# Designing a minibinder against bacterial thioredoxin

This site on bacterial thioredoxin poses a problem of mixed chemistry. A tryptophan, prolines, a valine and isoleucines offer nonpolar surface, but they lie among arginines, an aspartate and the polar backbone of several loops. A binder has to fit this patchwork, and any polar group it covers gives up contact with water.

Target sequence: MQDAPVCGQCGQEVLPPAPFSLTDASFERFIAKSELPVVVDFWAEWCGPCKMMAPQFAQAAKLLQGRAVLTKVETDANPQVSVRNRIRSIPTLALYRGGQEVKRQSGVMPAQELVRWIGV

Starting binder sequence, 74 residues: MTREEKRKKLKEIMKKEMKKAKKEYEKKGLKGEELYYELFKKFLRATNDAFEKLETDDDEIYDELEAIMLDIYR

Here is the predicted structure of the unmutated complex.
Amino acid sequence: MQDAPVCGQCGQEVLPPAPFSLTDASFERFIAKSELPVVVDFWAEWCGPCKMMAPQFAQAAKLLQGRAVLTKVETDANPQVSVRNRIRSIPTLALYRGGQEVKRQSGVMPAQELVRWIGV
Amino acid sequence: MTREEKRKKLKEIMKKEMKKAKKEYEKKGLKGEELYYELFKKFLRATNDAFEKLETDDDEIYDELEAIMLDIYR
């Protein structure tokens, strides 16, 4: 507690971000309303490379706290958003700015490369 | 195997897997959007498995593989 500073403007405790899940229900609204760039990791439990990507993605979220929002979509549970975004392989990382996808990359990427790829 | 031979094999594997999956899902009574979403999930898994088996990461073939799934769905 004493090592977790409080945001002086909103009063909320400032913690390192961790990736959080978006769903078929929440994806479009969250992407549309985010003032920061949003990165989405499309993944599934059966996907070995996705499991290799997860720790790198979590590390990038920590490094980019306050500069980008790192999120994830589990494709087995969220086929509608996955289809709408034309996911054809996983893992796929997609970057959104201003409510629109600006680029995507399939495959595993080390955290430092991911931070550069995001470009903030 | 050459890149073109791997591409041909990927298409063959995908046609076989998707036809099998559609038949099984229809037997369970899946139709319309439910059938499509189950085929989509199978597509992702089948492509992942096939790329691993053939030791390939050909990112130019996905349009063709997706077209195979869509054609079989119809």
């Amino acid at each position: 507690m004493q090592d977790a500073p409080v945001c002086g403007q909103c009063g909320q405790e400032v913690l390192p971000p961790a990736p959080f899940s978006l769903t078929d229900a929440s994806f479009e609204r969250f992407i549309a309303k985010s003032e920061l760039p949003v990165v989405v990791d499309f993944w599934a439990e059966w996907c070995g490379p996705c499991k290799m990507m997860a720790p790198q993605f979590a590390q990038a979220a920590k490094l980019l706290q306050g500069r980008a929002v790192l999120t994830k979509v589990e494709t087995d549970a969220n086929p509608q958003v996955s289809v709408r975004n034309r996911i054809r392989s996983i893992p796929t990382l997609a970057l959104y700015r201003g409510g629109q996808e600006v680029k995507r990359q399939s495959g595993v990427m080390p955290a430092q490369e991911l931070v550069r790829w995001i470009g903030v | 195997m050459t890149r073109e031979e791997k591409r041909k094999k990927l298409k063959e594997i995908m046609k076989k897997e998707m036809k099998k999956a559609k038949k099984e899902y229809e037997k369970k009574g899946l139709k319309g959007e439910e059938l499509y979403y189950e085929l989509f999930k199978k597509f992702l898994r089948a492509t992942n498995d096939a790329f691993e088996k053939l030791e390939t990461d050909d990112d130019e073939i996905y349009d063709e593989l997706e077209a195979i799934m869509l054609d079989i769905y119809r």

All structures and binding effects described here are computed, not measured.

The starting binder meets the target through its second and third helices. Helix 2 runs past the target's Pro79 to Val83 stretch and reaches its Trp46, while helix 3 lies beside the target loop carrying Arg88. Every mutation is in the binder. Each mutant is made from, and compared with, the reference: the best design so far, initially the starting sequence.

1. Binder Tyr37, in helix 2, rests against target Pro79, Gln80 and Val83. Is Y37L predicted to raise, lower or preserve binding to the target? Result: Preserve it, so the reference stays. Leucine still reaches Pro79 and Gln80 but not Val83, and binder Tyr62 gains a hydrogen bond to target Ser89. The aromatic ring seems dispensable when another nonpolar side chain covers much of the same surface.

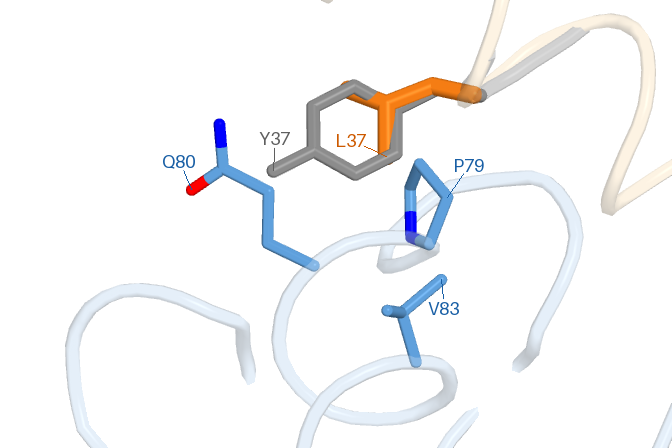
Y37L beside target Pro79, Gln80 and Val83, with the old side chain in gray, the new one in orange and target residues in blue. Here and below, any dashes link polar atoms that lie close in one sampled model; the description keeps to bonds found in a majority of the models.

2. Binder Phe40, in helix 2, contacts target Ser82, Val83 and Ile87. Would F40H be a step backward for this binder? Result: No, a predicted step forward, and this mutant becomes the reference. Histidine stays against Ser82 and Val83 and hydrogen-bonds to the backbone of Ile87, while binder Lys41 gains a hydrogen bond to the backbone of target Asp76. The imidazole probably helps by keeping a flat ring in place while satisfying a polar group that phenylalanine cannot.

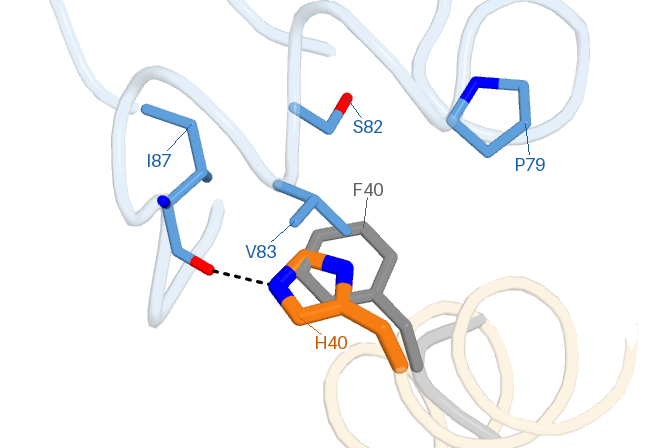
F40H with target Pro79, Ser82, Val83 and Ile87.

3. In the reference, binder Asp63 in helix 3 forms salt bridges with target Arg86 and Arg88. Does D63N make this design a weaker binder of the target? Result: Yes, weaker in the prediction, and the mutation is dropped. Asparagine keeps only a hydrogen bond to Arg88, and binder Glu66 loses its own salt bridge to that arginine. Because asparagine is close to aspartate in size and shape, the missing negative charge is the likely cause.

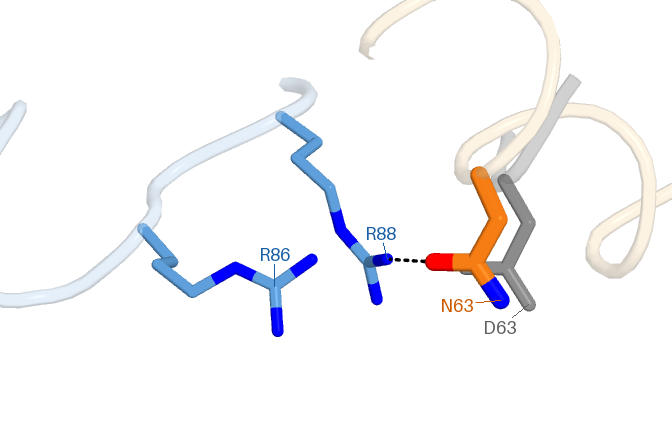
D63N with target Arg86 and Arg88.

4. Binder Leu44, in helix 2, sits among target Trp46, Thr75, Ile87, Arg88 and Ser89, while binder Glu66, in helix 3, forms salt bridges with target Arg86 and Arg88. Do L44Q and E66F together raise, lower or preserve binding? Result: They lower predicted binding greatly, and neither is kept. The mutant cannot be placed reliably on the target, so its contacts are unknown. A polar amide in a largely nonpolar niche and the loss of a charge pairing could each do harm, but this mutant cannot separate them.

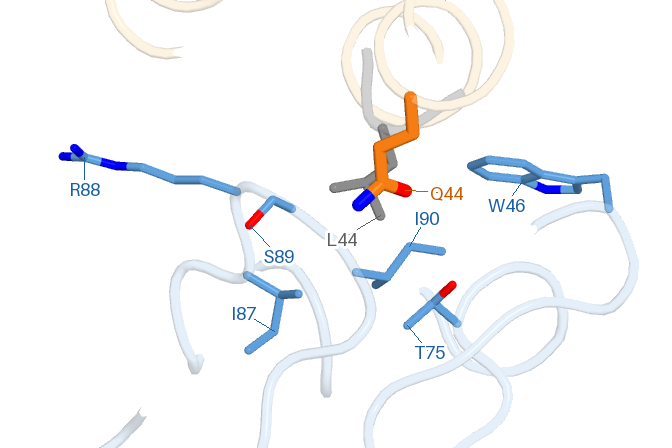
L44Q with target Trp46, Thr75, Ile87, Arg88, Ser89 and Ile90.

5. Binder Arg45, in helix 2, lies against target Trp46. Would R45V be a step backward? Result: Yes, modelled binding worsens sharply, and the reference stands. Valine also touches Trp46, so the contacts alone do not explain the loss. Arginine can lay its long chain and positive charge over an indole ring, a cation–π interaction unavailable to valine. Valine's β-branched shape is also less favorable in a helix.

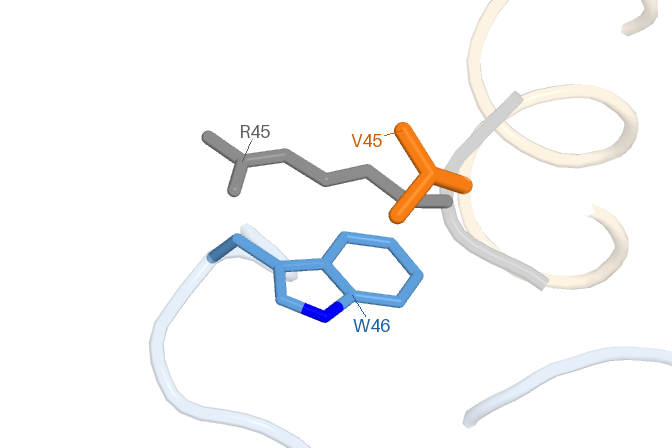
R45V with target Trp46.

6. R45E reverses the charge of the same binder arginine next to target Trp46. Does it make the design a weaker binder? Result: Yes, a weaker one is predicted, so Arg45 stays. Glutamate maintains the contact with Trp46 and costs less than valine. Its greater length and better fit to a helix may soften the loss, but a carboxylate is a poor partner for the electron-rich face of tryptophan.

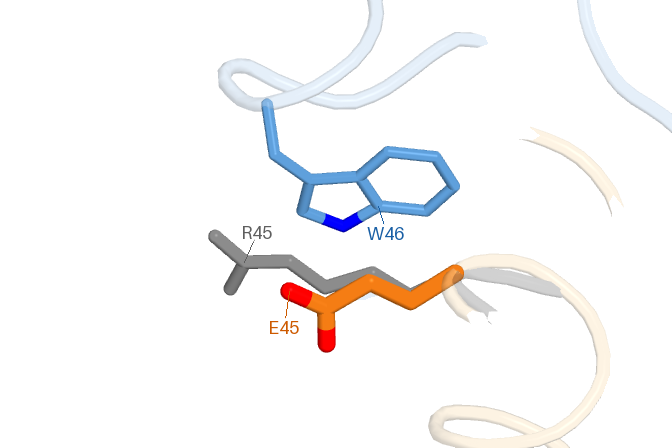
R45E with target Trp46.

7. Binder Tyr36, in helix 2, touches target Val83. Is Y36V expected to raise, lower or preserve binding? Result: Preserve it, and the reference is unchanged. Valine still meets Val83. Binder His40 gains a hydrogen bond to target Ser82, and binder Tyr62 gains a backbone hydrogen bond with target Arg88 and contact with target Ser106, while binder Lys41 loses its bond to the target's Asp76 backbone. These shifts may offset one another, and a small nonpolar group appears sufficient here.

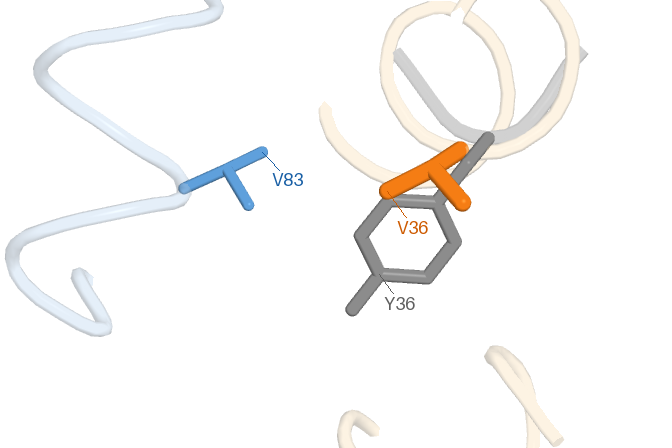
Y36V with target Val83.

8. Binder Thr47, in helix 2, only grazes target Arg88. Would T47W set this binder back? Result: Yes, predicted binding is far worse, and the mutation is discarded. Tryptophan hydrogen-bonds to target Ser89, and the binder shifts on the target. Binder Asn48 gains contact with Ser89 and hydrogen bonds to the target backbone at Arg88 and Ile90. However, binder His40 loses its contact with target Ser82 and its bond to target Ile87, and binder Phe43 leaves Arg88. The bulky ring probably forces a poorer fit, for which the new bonds do not compensate.

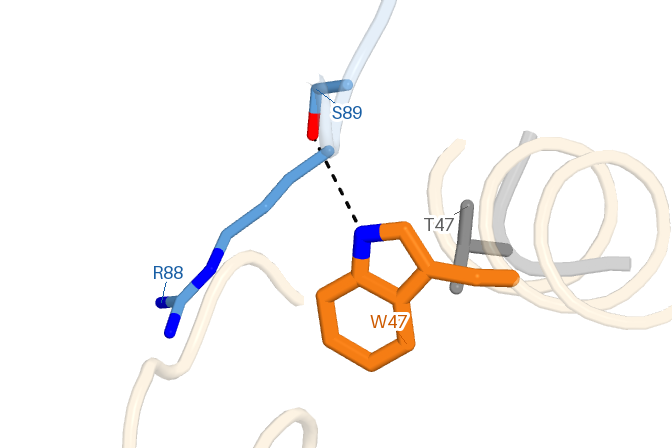
T47W with target Arg88 and Ser89.

9. R45M puts a long, uncharged side chain in place of the binder arginine that rests on target Trp46. Does it weaken the binder? Result: Yes, computed binding is weaker, and the reference holds. Methionine still contacts Trp46. Binder Lys41 now reaches target Pro79, and binder Asn48 and Tyr62 gain hydrogen bonds to the target's Ile90 backbone and Ser89, respectively. The contacts give no clear reason for the decline, but together with valine and glutamate, methionine suggests that this position benefits from both length and positive charge.

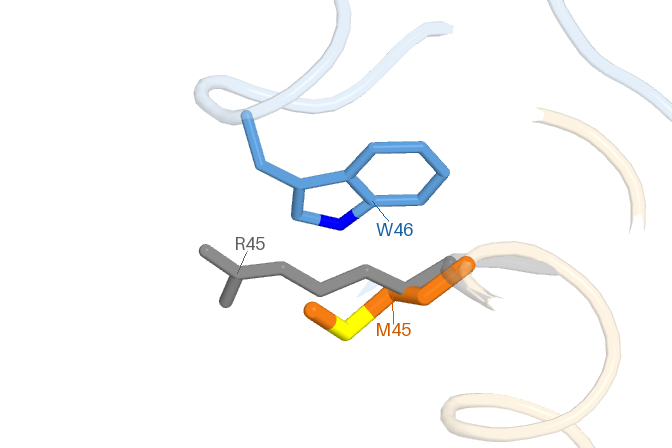
R45M with target Trp46.

10. Binder Glu66 lies against target Arg86 and Arg88 and pairs with their charges. Does E66W raise, lower or preserve binding? Result: It lowers predicted binding and is not kept. Tryptophan leans on Arg88, but the salt bridges and the contact with Arg86 are gone. An aromatic ring can stack with arginine, yet here that seems a poor exchange for a carboxylate.

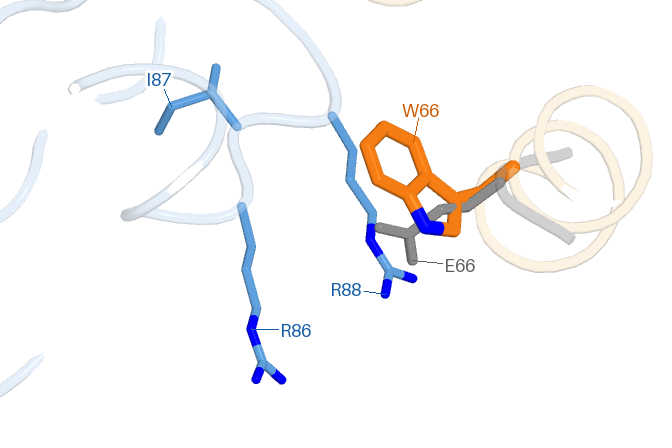
E66W with target Arg86, Ile87 and Arg88.

11. T47V changes the binder threonine that brushes target Arg88. Would it be a step backward? Result: No, the prediction is more like standing still, and Thr47 stays. Valine makes similarly faint contact with Arg88, while binder Lys41 picks up target Pro79 and binder Tyr62 hydrogen-bonds to target Ser89. Valine is nearly the same shape as threonine, so the contrast with tryptophan suggests that small size matters more here than the hydroxyl.

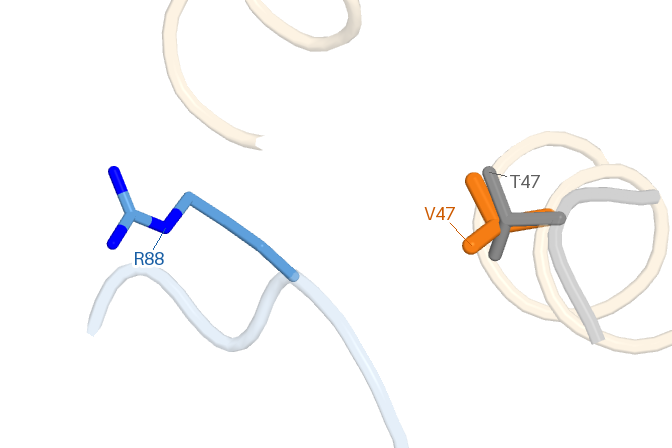
T47V with target Arg88.

12. Binder Lys41, in helix 2, lies against target Asp76 and hydrogen-bonds to its backbone. Does K41Q make this a weaker binder? Result: Yes, weaker as modelled, so lysine is retained. Glutamine reproduces the contact and the hydrogen bond, which leaves the loss without an obvious structural cause. One possibility is that lysine's positive charge attracts the acidic Asp76 even without a direct salt bridge.

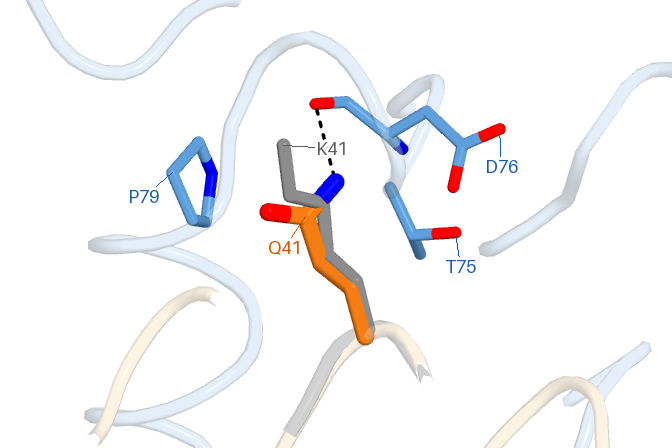
K41Q with target Thr75, Asp76 and Pro79.

13. Binder Tyr37 covers target Pro79, Gln80 and Val83, and binder Glu66 pairs with target Arg86 and Arg88. Do Y37I and E66A together raise, lower or preserve binding? Result: They lower it in the prediction, and both are dropped. Isoleucine reaches only Pro79, and alanine touches Arg88 with no salt bridge. Binder Lys41 gains contact with Pro79 but loses its bond to the target's Asp76 backbone. The lost charge is a plausible cause, given E66W, though thinner packing at binder position 37 may share the blame.

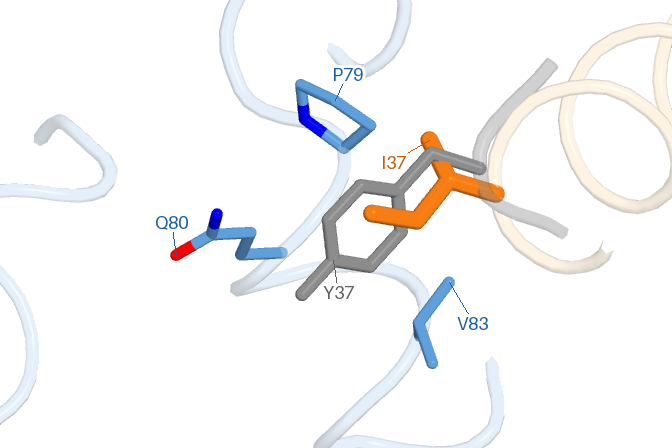
Y37I with target Pro79, Gln80 and Val83.

14. Binder Lys41 engages target Asp76, and binder Arg45 rests on target Trp46. Would K41R with R45Y be a step backward? Result: Yes, predicted binding worsens, and the reference stays. The new arginine keeps the contact and backbone hydrogen bond with Asp76, and tyrosine lies against Trp46, so no missing contact accounts for the outcome. The other replacements of Arg45 make R45Y the likelier cause, but K41R is not tested alone.

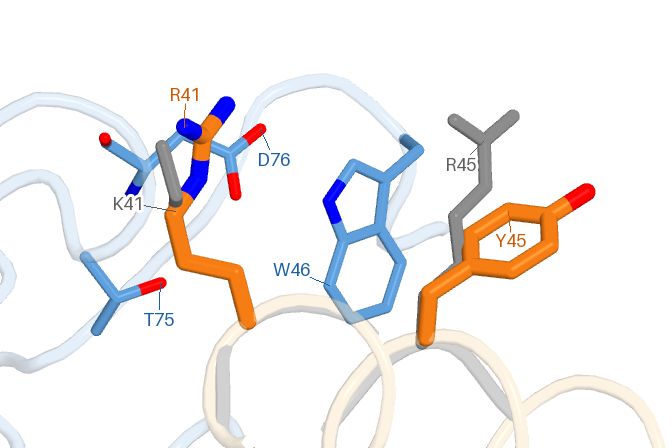
K41R and R45Y with target Trp46, Thr75 and Asp76.

15. Binder Tyr37 meets target Pro79, Gln80 and Val83, while binder Leu44 nestles among target Trp46, Thr75, Ile87, Arg88 and Ser89. Do Y37T and L44E make the design a weaker binder? Result: Yes, it is predicted to be much weaker, and neither is kept. Threonine touches only Pro79. Glutamate contacts target Trp46, Thr75 and Ile90 and hydrogen-bonds to Thr75, but brings its negative charge close to target Asp76. Binder Asn48 gains contacts with target Ser89 and Ile90, including a hydrogen bond to the latter's backbone. Charge repulsion and the cost of burying a carboxylate probably outweigh these gains, although Y37T may contribute.

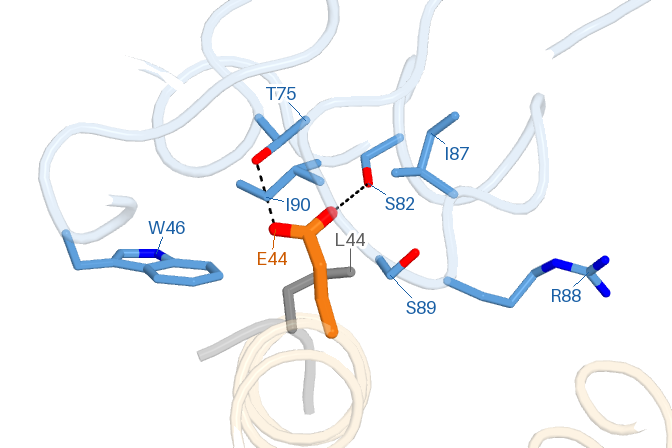
L44E with target Trp46, Thr75, Ser82, Ile87, Arg88, Ser89 and Ile90.

16. Binder Tyr37 lies on target Pro79, Gln80 and Val83, and binder Asn48, farther along helix 2, touches target Trp46. Do Y37L and N48H together raise, lower or preserve binding? Result: They raise predicted binding, and this mutant becomes the reference. Leucine covers the same residues as tyrosine, histidine contacts target Pro49 as well as Trp46, and binder Lys41 gains contact with Pro79. Y37L alone makes little difference to the starting design, which points toward the histidine ring's broader packing. Still, N48H is not tested alone, so the gain belongs to the pair.

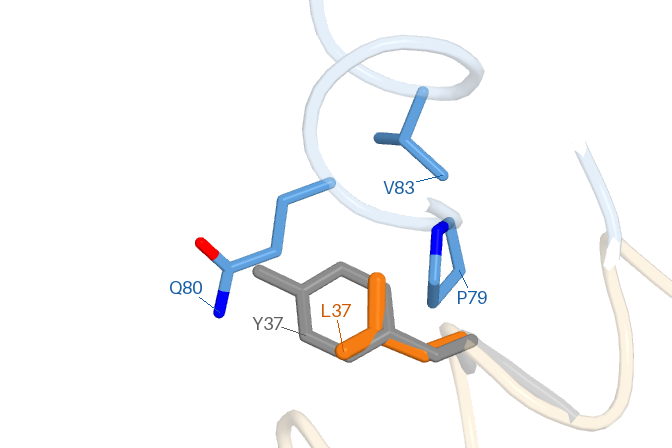
Y37L with target Pro79, Gln80 and Val83.

17. Binder Lys53, in helix 2, has no consistent contact with the target. Would K53L be a step backward? Result: No, modelled binding stays about level, and the mutation is not carried forward. Leucine finds no lasting partner either, so this position probably lies too far from the target for its chemistry to matter much.

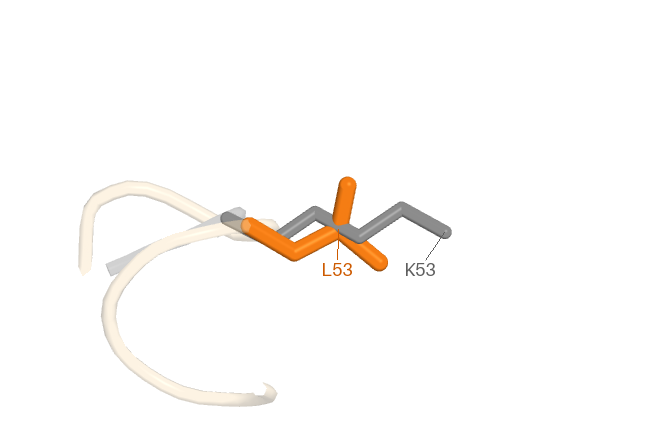
K53L, with no target residue close enough to be drawn.

18. In the current reference, binder Glu66 rests on target Arg86 and forms salt bridges with it and with target Arg88. Does E66L make this a weaker binder? Result: Yes, weaker binding is expected, and glutamate stays. Leucine only skims the arginines. Every mutant that replaces Glu66 with an uncharged residue fares worse, which suggests that charge pairing is this position's main contribution.

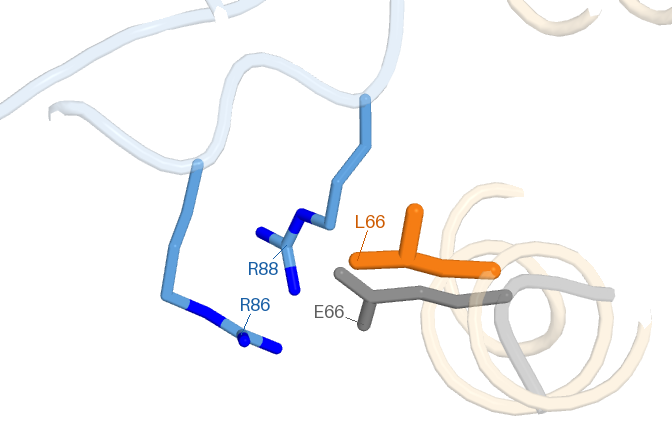
E66L with target Arg86 and Arg88.

The best design overall is mutant 16, which carries Y37L, F40H and N48H. It is predicted to bind better than the starting design, and its interface is modelled with confidence.

Final binder sequence: MTREEKRKKLKEIMKKEMKKAKKEYEKKGLKGEELYLELHKKFLRATHDAFEKLETDDDEIYDELEAIMLDIYR

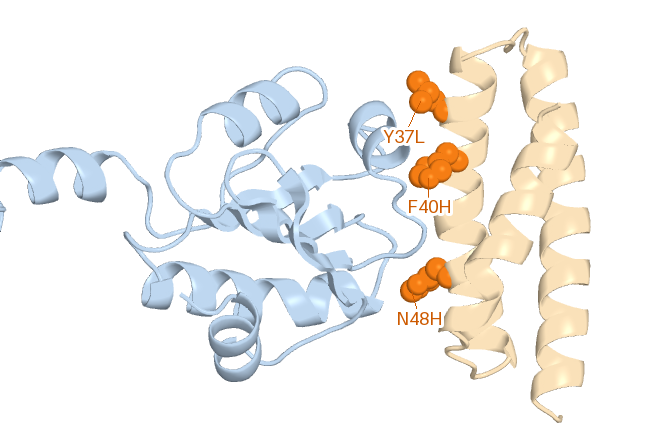
The whole final complex, with the target in pale blue, the binder in pale orange and the side chains that differ from the start as orange spheres.

For this target, the predictions favor a helix 2 with a nonpolar center and well-matched polar neighbors. Binder Leu44 fills the niche between the target's Trp46 and its Ile87 loop, although the evidence for leucine comes only from double mutants. Binder position 40 does better with histidine, a ring that can also hydrogen-bond to the target backbone. Lysine is favored at binder position 41, beside target Asp76, and arginine at position 45, on target Trp46. Histidine at binder position 48, together with leucine at 37, is also favored and extends contact to target Pro49. On helix 3, the predictions favor acidic side chains at positions 63 and 66, facing target Arg86 and Arg88.

The binder appears to tolerate valine at 36 or 47 and leucine at 37 or 53. The predictions argue against neutralizing its charges at 41, 45, 63 or 66, reversing the charge at 45, putting a bulky ring at 47 and, less certainly, placing a polar or acidic group at 44. Added hydrogen bonds do not ensure better predicted binding, particularly when they come with a shifted fit or a mismatched charge.